# Fitting a nanobody to a SpoIIAA-like protein

The site on this SpoIIAA-like protein from Hymenobacteraceae posed a problem of mixed chemistry. Methionines, leucines and aromatic rings lay beside glutamates and small hydroxyl side chains, spread over helices, loops and a strand. How could a nanobody cover the oily parts without leaving the polar groups stripped of water and short of partners?

The target sequence: MESKLELQPVFQNEYIKVSEDRVQRLIYVEWLQHPDSQALRDGFRRLADIVLESKSKYWLSDAKAIHYLEFADQNWLLNEMAPVLKQSQLVKFARLTTQEGMLMMDAARLYEMVGKLTALGITTQLEMFTSKEAALEWLLS

The starting nanobody: DVQLVESGGGLVQPGGSLRLSCAASESSFMKGNMAWYRQGPGEQRELVAVIFDGDGTFYADSVKGRFTISRDNAKNMVYLLMSNLRPEDTAVYYCNRVGRLPWGQGTQVTVSS

Predicted structure:
């Protein structure tokens, strides 16, 4: 059975498009092109406000347009978003990446970052996918 | 915690075949991006094959054309069919979701004449 979303637009600029399904309590974020550090950080600051205001349980992030992020940006994201996740009602976060991006993922680095979130008491489940259908099935299960 | 169990390893002659199996304690875990890795004596662990959650596949050059990764959704299993085995395929083989730790115990494959 296909997952059916009823999305309403929330925000868009040249880097991100954000939609919300209020019934499912899901935000859907589409990265439209690879951001530089400024655009990445500005985008996530806006997303932080949106997730807190919407009280969403689920976040689907289509990040297929994002390539490699430098360590400084990865660390900034962890530090900036950890308190946001702790304040939010977010239960599950799914990131869509390309097959190439999945193959290039640093498992040890990812494990370290998840460990830091867990140590801070953040219970949001984080998973990565290459199929939107698989991501939605997991999010809504 | 999700537990992973690899099985199907053994001792085979060069040119032989084996099918490795991968099971997890949670059925939904096996539907994700699953991979086989291997670690030979004195070597670092290397990626062997991936089956993506969209069912596309990837193979390392050293095994392409000889190994086949597959998923059986009804049994919640992932397999690695290894054909035309060579001594250099000797390793402990591990399965896992891509990007996840920790590793299971693995299953030993030994190819010797």
């Amino acid at each position: 059975m296909e997952s059916k979303l009823e999305l309403q637009p929330v925000f868009q600029n040249e880097y991100i498009k954000v939609s919300e399904d209020r019934v499912q309590r899901l935000i859907y974020v589409e990265w439209l092109q690879h951001p530089d550090s400024q655009a990445l950080r500005d985008g996530f600051r806006r997303l932080a406000d949106i997730v807190l205001e919407s009280k969403s349980k689920y976040w689907l992030s289509d990040a297929k347009a994002i390539h490699y992020l430098e360590f400084a940006d990865q660390n900034w994201l962890l530090n900036e978003m950890a308190p946001v996740l702790k304040q939010s009602q977010l239960v599950k976060f799914a990131r869509l990446t390309t097959q190439e991006g999945m193959l290039m993922m640093d498992a040890a680095r990812l494990y370290e970052m998840v460990g830091k979130l867990t140590a801070l008491g953040i219970t949001t489940q984080l998973e990565m996918f290459t199929s939107k259908e698989a991501a939605l099935e997991w999010l809504l299960s | 915690d999700v537990q992973l169990v690899e099985s199907g390893g053994g001792l085979v002659q060069p040119g032989g075949s084996l099918r490795l199996s991968c099971a997890a304690s949670e059925s939904s875990f096996m539907k994700g991006n699953m991979a086989w890795y291997r670690q030979g004596p004195g070597e670092q662990r290397e990626l062997v094959a991936v089956i993506f959650d969209g069912d596309g596949t990837f193979y390392a050059d050293s095994v392409k054309g000889r190994f086949t990764i597959s998923r059986d959704n009804a049994k919640n299993m992932v397999y690695l069919l290894m054909s035309n085995l060579r001594p250099e395929d000797t390793a402990v083989y591990y399965c896992n979701r891509v990007g996840r730790l920790p590793w299971g115990q693995g299953t030993q494959v030994t190819v010797s004449s």

Every structure and effect here came from a computational model, so each is a plausible prediction that no experiment has checked. Residues were numbered sequentially along each chain, without an antibody numbering scheme. In each round a script changed the best design so far, the template, within the nanobody's binding loops, CDR1, CDR2 and CDR3.

## The loops around the target's strand

Round 1 combined Lys31→Arg and Gly32→Tyr in CDR1 with Gly99→Leu in CDR3, and predicted affinity stayed about level. Arg31, like the lysine, only grazed the target, and Tyr32 brushed the target's Glu127 and Trp138. Leu99 settled against target residues Met105, Ala107 and Leu110, which glycine had hardly reached, but the binder's Val50 lost the target's Leu103. These effects may have offset each other, and the template was kept.

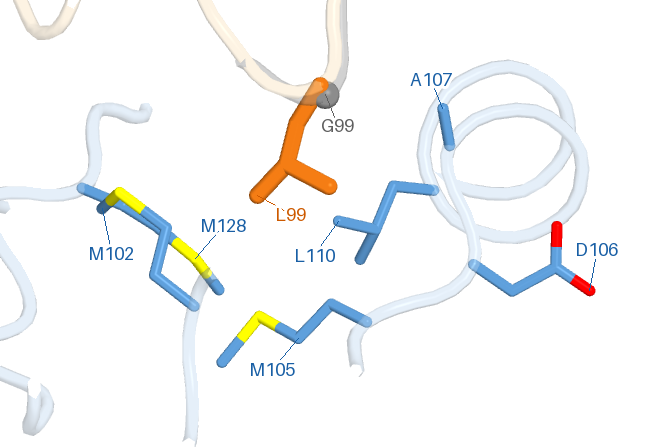
Gly99→Leu near the target's Met105, Ala107 and Leu110, with the old side chain in gray, the new in orange and target residues in blue. Only one of the repeated predictions is pictured each time, with dashes for its possible hydrogen bonds; the description keeps to bonds found in a majority of the models.

Round 2 tried Val98→Thr in CDR3 and brought a large predicted loss. Valine had rested on the target's Met102, whereas the variant could not be placed reliably. Threonine has nearly the same shape but trades a methyl for a hydroxyl, so the likely cost was burying a polar group against methionine.

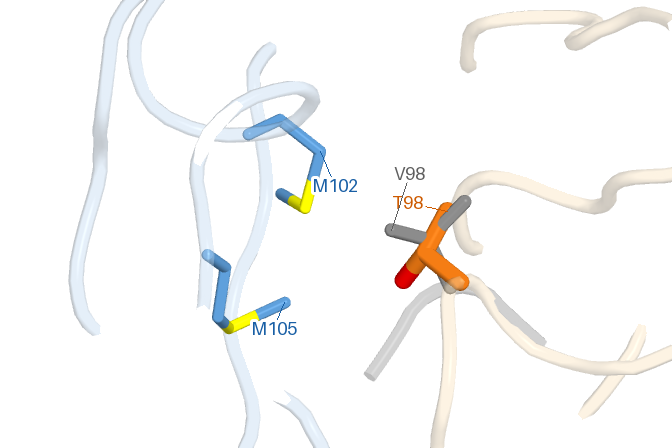
Val98→Thr, overlaid on the template's pose, with the target's Met102 and Met105.

In round 3, Asp53→Ser in CDR2 was computed to be strongly unfavorable. The aspartate had hydrogen-bonded to the target's Thr130 side chain and the backbone of Thr130 and Ser131, while touching Phe129 and Ala134. With serine, no dependable binding arrangement emerged. A shorter, uncharged side chain probably could not sustain that network.

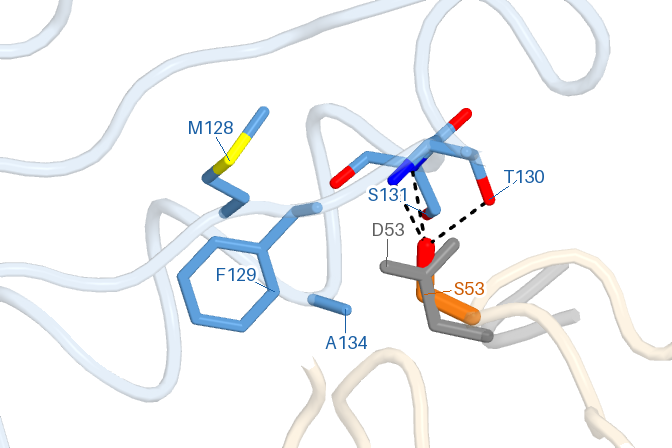
Asp53→Ser beside the target's Phe129, Thr130, Ser131 and Ala134.

Round 4 made Lys31→Arg alone, with essentially no change in predicted affinity. Lysine had only skimmed the target's Glu137, and arginine found no lasting partner. Exchanging one positive charge for another at the rim seemed to matter little, and the starting design remained the template.

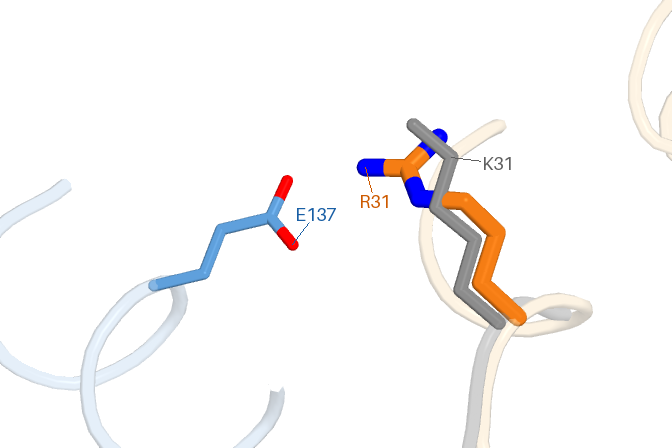
Lys31→Arg with the target's Glu137.

Round 5 joined Lys31→Arg, Gly32→Tyr and Asn33→Asp in CDR1 with Val98→Ile in CDR3, for a predicted gain. Arg31 now lay against the target's Glu133 and Ala134, and Tyr32 covered its Glu127 and Phe129, where glycine had made no steady contact. Ile98 preserved the hydrophobic contact with the target's Met102.

The binder's Asn33 had touched that methionine and hydrogen-bonded to the target's Met128 backbone. Asp33 instead bonded to the backbone and side chain of the target's Thr130, both suitable donors for a carboxylate. The binder's Asp53 gave up Thr130 and Phe129 and gained a bond to the target's Ser131 side chain. No single change could be credited, and all four entered the template.

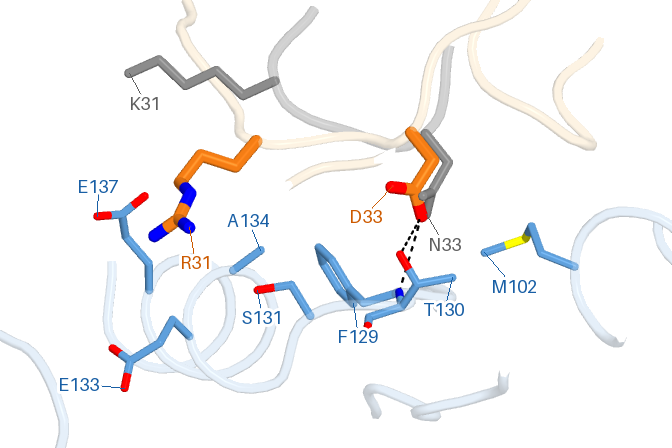
Asn33→Asp and Lys31→Arg with the target's Met102, Thr130, Glu133 and Ala134.

## CDR1 and CDR2 around the target's Thr130

Round 6 introduced Arg31→Leu, Phe52→Tyr, Gly56→Ser and Arg97→Tyr across all three loops, and predicted affinity decreased sharply. In the template, Phe52 had nestled among the target's Gln99, Met102, Leu103 and Thr130, with Gly56 just reaching Gln99, and Arg97 had formed a salt bridge with the target's Glu127. The variant had no trustworthy pose. Removing positive charges beside glutamates and adding a hydroxyl to a packed ring were both plausible causes.

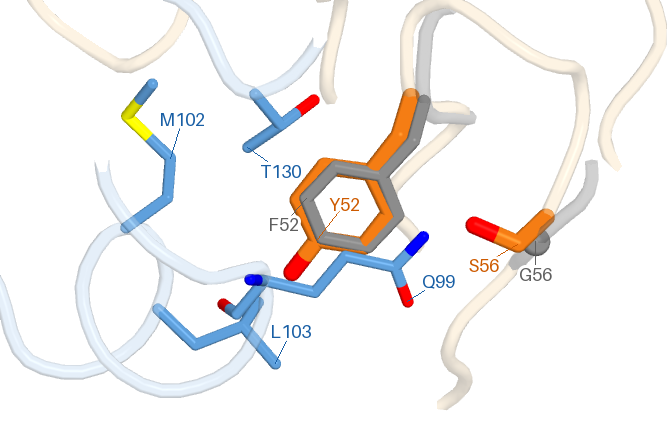
Phe52→Tyr and Gly56→Ser, overlaid on the template's pose, with the target's Gln99, Met102, Leu103 and Thr130.

In round 7, Arg31→Pro, Asp53→Glu and Arg100→Glu gave a large predicted loss. Arg100 in CDR3 had paired with the target's Glu127 and bonded to its Leu126 backbone, so a glutamate there might have been repelled. Proline could also have distorted CDR1, and the longer acid at 53 could have overshot the target's Ser131. The model found no settled complex, and these causes could not be separated.

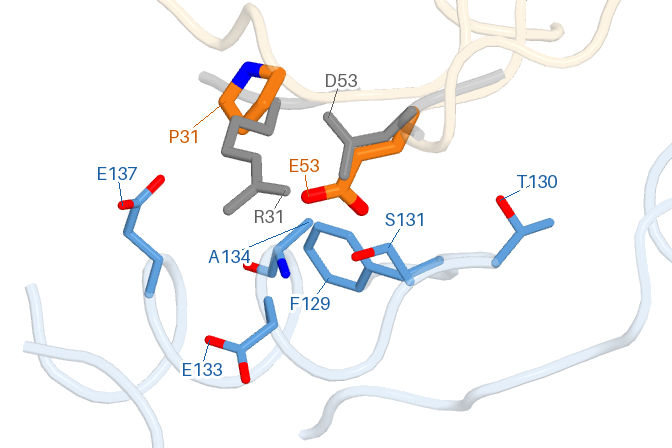
Arg31→Pro and Asp53→Glu, overlaid on the template's pose, near the target's Ser131, Glu133 and Ala134.

Round 8 made Arg31→Ile along with Asp53→Lys, Asp55→Thr and Gly56→Leu in CDR2, a set computed to be highly unfavorable. Asp55 had lacked a steady partner and Gly56 had been marginal, whereas Arg31 and Asp53 had both engaged the target. Reversing the charge beside the target's Ser131 was one reasonable suspect, although the variant's position was too uncertain to tell.

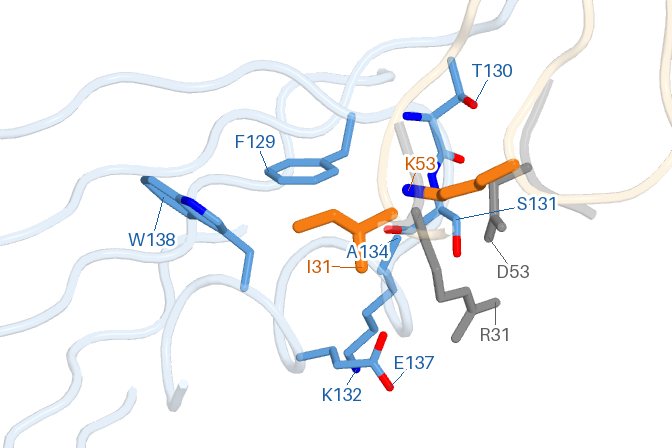
Arg31→Ile and Asp53→Lys, overlaid on the template's pose, near the target's Ser131, Lys132, Ala134 and Glu137.

Round 9 tested Phe52→Leu by itself, and predicted affinity fell steeply. The ring had spanned the target's Gln99, Met102, Leu103 and Thr130, and leucine yielded no convincing pose. Hydrophobicity alone was apparently insufficient in this template, where a branched side chain may have fitted poorly in a space occupied by a flat ring.

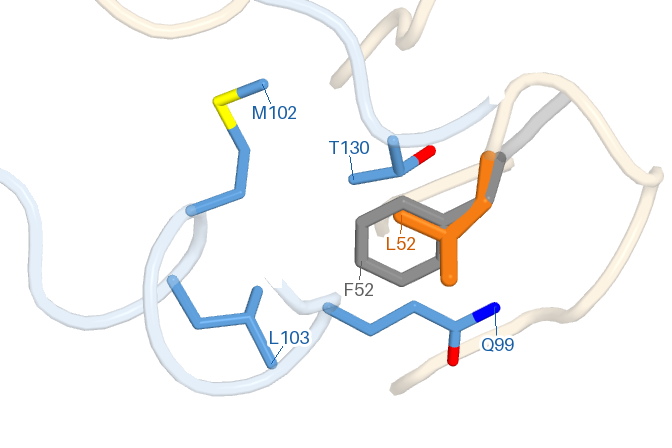
Phe52→Leu, overlaid on the template's pose, among the target's Gln99, Met102, Leu103 and Thr130.

With Tyr32→Val in round 10 came another large predicted loss. Tyrosine had contacted the target's Glu127 and Phe129, but valine reached only Phe129, and the binder's Arg100 lost its bond to the target's Leu126 backbone. The longer aromatic side chain probably helped seat the nanobody along the strand. The round 5 design remained the template.

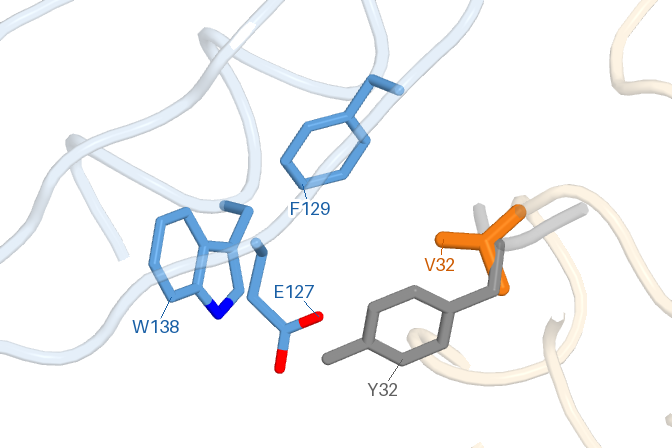
Tyr32→Val with the target's Glu127, Phe129 and Trp138.

## The helical face around the target's Met102

Round 11 brought Ser28→Thr, Gly56→Asp and Gly99→Leu, one in each loop, and predicted affinity increased. Position 28 had no stable contact before or after. Asp56 turned a glancing approach to the target's Gln99 into close contact and a hydrogen bond with its amide. The binder's Leu99 filled out against the target's hydrophobic Met102, Met105, Ala107 and Leu110, while Arg100 let go of the target's Leu126 backbone.

The same leucine had accompanied no net gain in round 1, so the benefit may have come from Asp56, from leucine in a new setting, or from both. All three changes were carried forward.

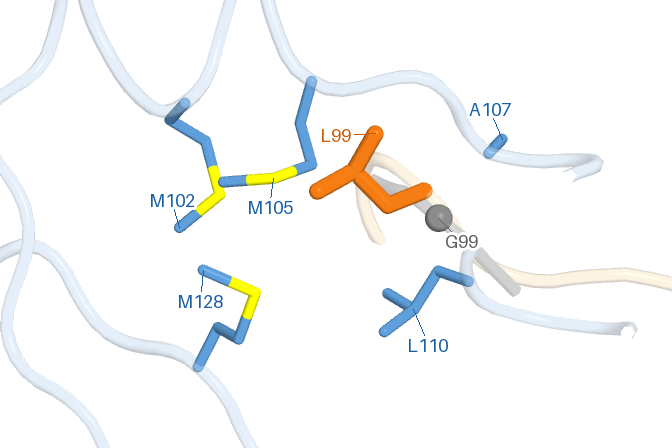
Gly99→Leu among the target's Met102, Met105, Ala107, Leu110 and Met128.

Round 12 combined Asp33→Trp, Phe52→Met and Leu101→Ile, and was computed to be very unfavorable. Asp33 had hydrogen-bonded to the target's Thr130, Phe52 had lain alongside, and Leu101 in CDR3 had leaned on the target's Tyr111. The variant could not be positioned with confidence. A bulky indole in place of a small hydrogen-bond acceptor seemed a likely problem, though either other change could have contributed.

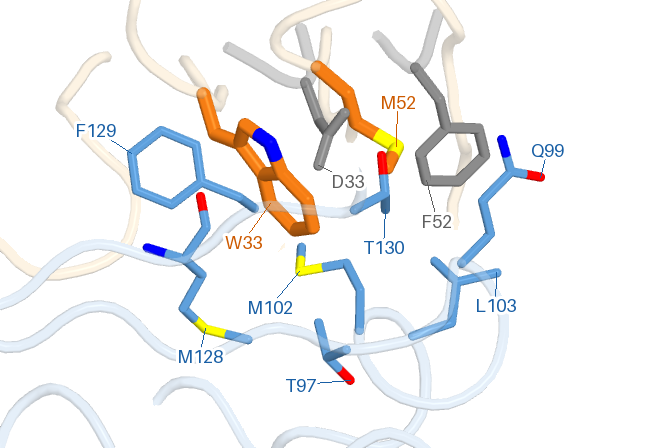
Asp33→Trp and Phe52→Met, overlaid on the template's pose, with the target's Gln99, Met102, Leu103 and Thr130.

In round 13, Val50→Trp in CDR2 produced a predicted gain. Valine had touched only the target's Leu103, while tryptophan covered Met102 as well, a broad ring being well suited to flexible, nonpolar side chains. The whole nanobody also shifted. Its Phe29 came onto the target's Phe129, Glu137 and Trp138, and its Leu99 left the target's Met102, Met105 and Ala107. The gain belonged to this one change, but might have arisen from local packing or from the new seating. Trp50 joined the template.

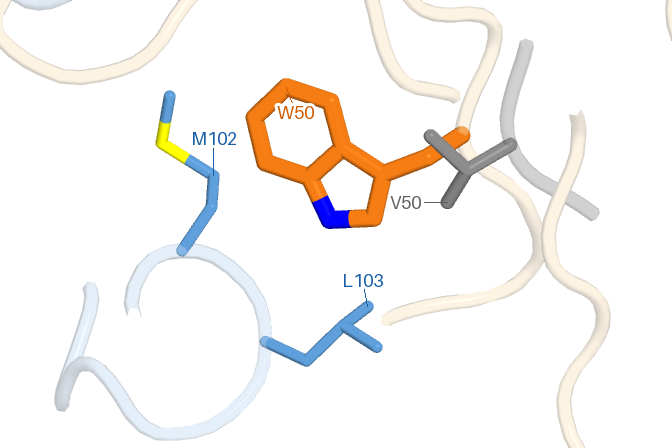
Val50→Trp with the target's Met102 and Leu103.

## CDR2 beside the target's Gln99 and Leu103

Round 14 made Gly54→Asp in CDR2, and predicted affinity decreased greatly. Glycine had made no steady contact and the variant lacked a reliable pose, so contacts did not explain the result. Perhaps the loop needed glycine's backbone freedom, or could not accept another acid beside its own Asp53, Asp55 and Asp56.

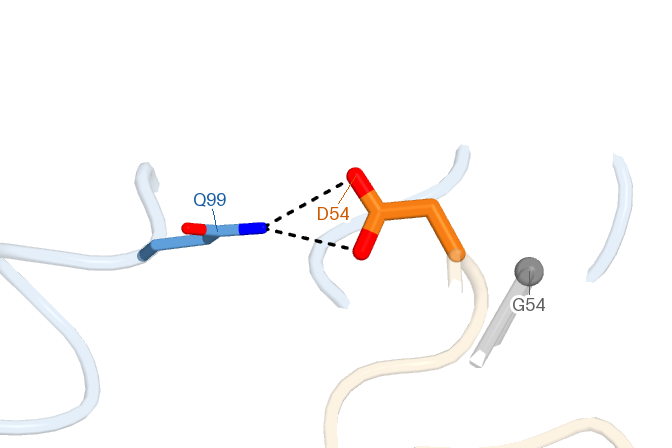
Gly54→Asp with the target's Gln99.

Round 15 tried Trp50→Val, Asp53→Gly and Phe58→Trp, all in CDR2, and the combination was computed to be unfavorable. Val50 kept the target's Leu103 but lost Met102. Gly53 gave up the bond to the target's Ser131, and Trp58 met the target's Leu103 just as phenylalanine had. The pose shifted, with the binder's Phe29 losing its contacts and Leu99 regaining its earlier ones. This looked like an undoing of round 13, though the other changes may have shared the cost.

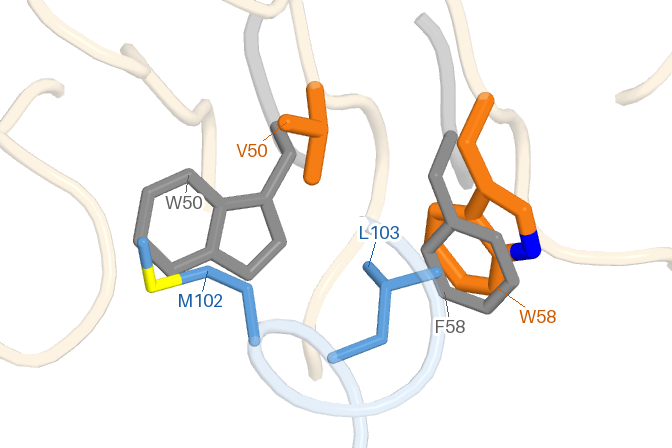
Trp50→Val and Phe58→Trp with the target's Met102 and Leu103.

In round 16, Trp50→His, Phe52→Asn and Phe58→Ser left predicted affinity roughly unchanged. His50 sat against the target's Met102 and Thr130, Asn52 replaced ring packing with a hydrogen bond to that threonine, and Ser58 touched the target's Gln99 as well as Leu103. The binder's Phe29 lost its contacts, but its Asp33 reached the target's Phe129, and its Tyr37 met the target's Ala107 and hydrogen-bonded to Tyr111. These new interactions apparently compensated, so a ring at 52 was dispensable when its neighbors changed too. The template was retained.

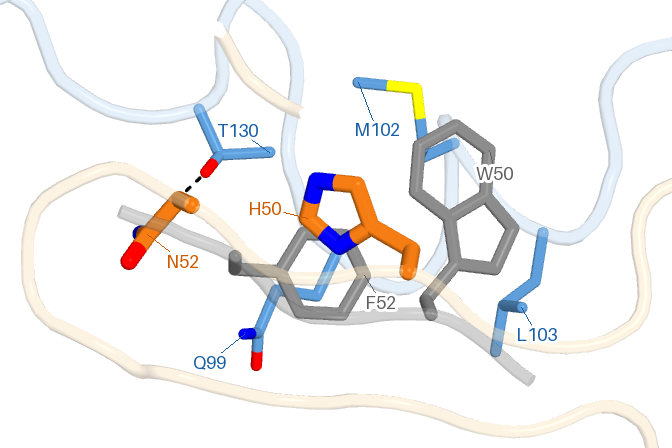
Trp50→His and Phe52→Asn with the target's Gln99, Met102, Leu103 and Thr130.

## The whole interface

The best design was the template from round 13, with a confidently modelled interface and a large predicted gain over the start. It carried Ser28→Thr, Lys31→Arg, Gly32→Tyr, Asn33→Asp, Val50→Trp, Gly56→Asp, Val98→Ile and Gly99→Leu.

Its sequence: DVQLVESGGGLVQPGGSLRLSCAASESTFMRYDMAWYRQGPGEQRELVAWIFDGDDTFYADSVKGRFTISRDNAKNMVYLLMSNLRPEDTAVYYCNRILRLPWGQGTQVTVSS

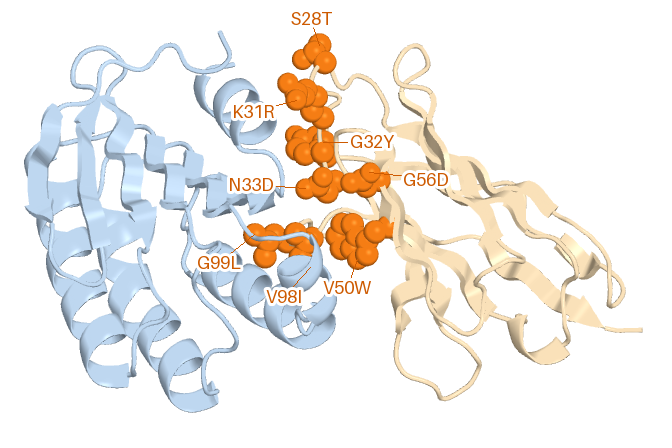
The final complex, with the target in pale blue, the nanobody in pale orange and side chains that differ from the start as orange spheres.

The predictions favored nonpolar cover for the target's helical face. Aromatic side chains at binder positions 50, 52 and 58, with isoleucine at 98, enclosed the target's Met102 and Leu103. The binder's Leu99 ended up between the target's Leu110, Val114 and strand, while its Leu101 and framework Trp103 met the target's Tyr111. Rings at binder positions 29 and 32 covered the target's Phe129 and Trp138.

Around that packing, the predictions favored matched polar partners. Aspartates at 33, 53 and 56 hydrogen-bonded to the target's Thr130, Ser131 and Gln99, respectively. Arginine at 31 paired with the target's Glu133 and Glu137, and arginine at 97 with its Glu127.

The clearest things to avoid, each a large predicted loss on its own, were threonine at 98, serine at 53, valine at 32, leucine at 52 and aspartate in place of Gly54. A more polar CDR2 face was computed to be tolerable when positions 50, 52 and 58 changed together, but it offered no predicted gain.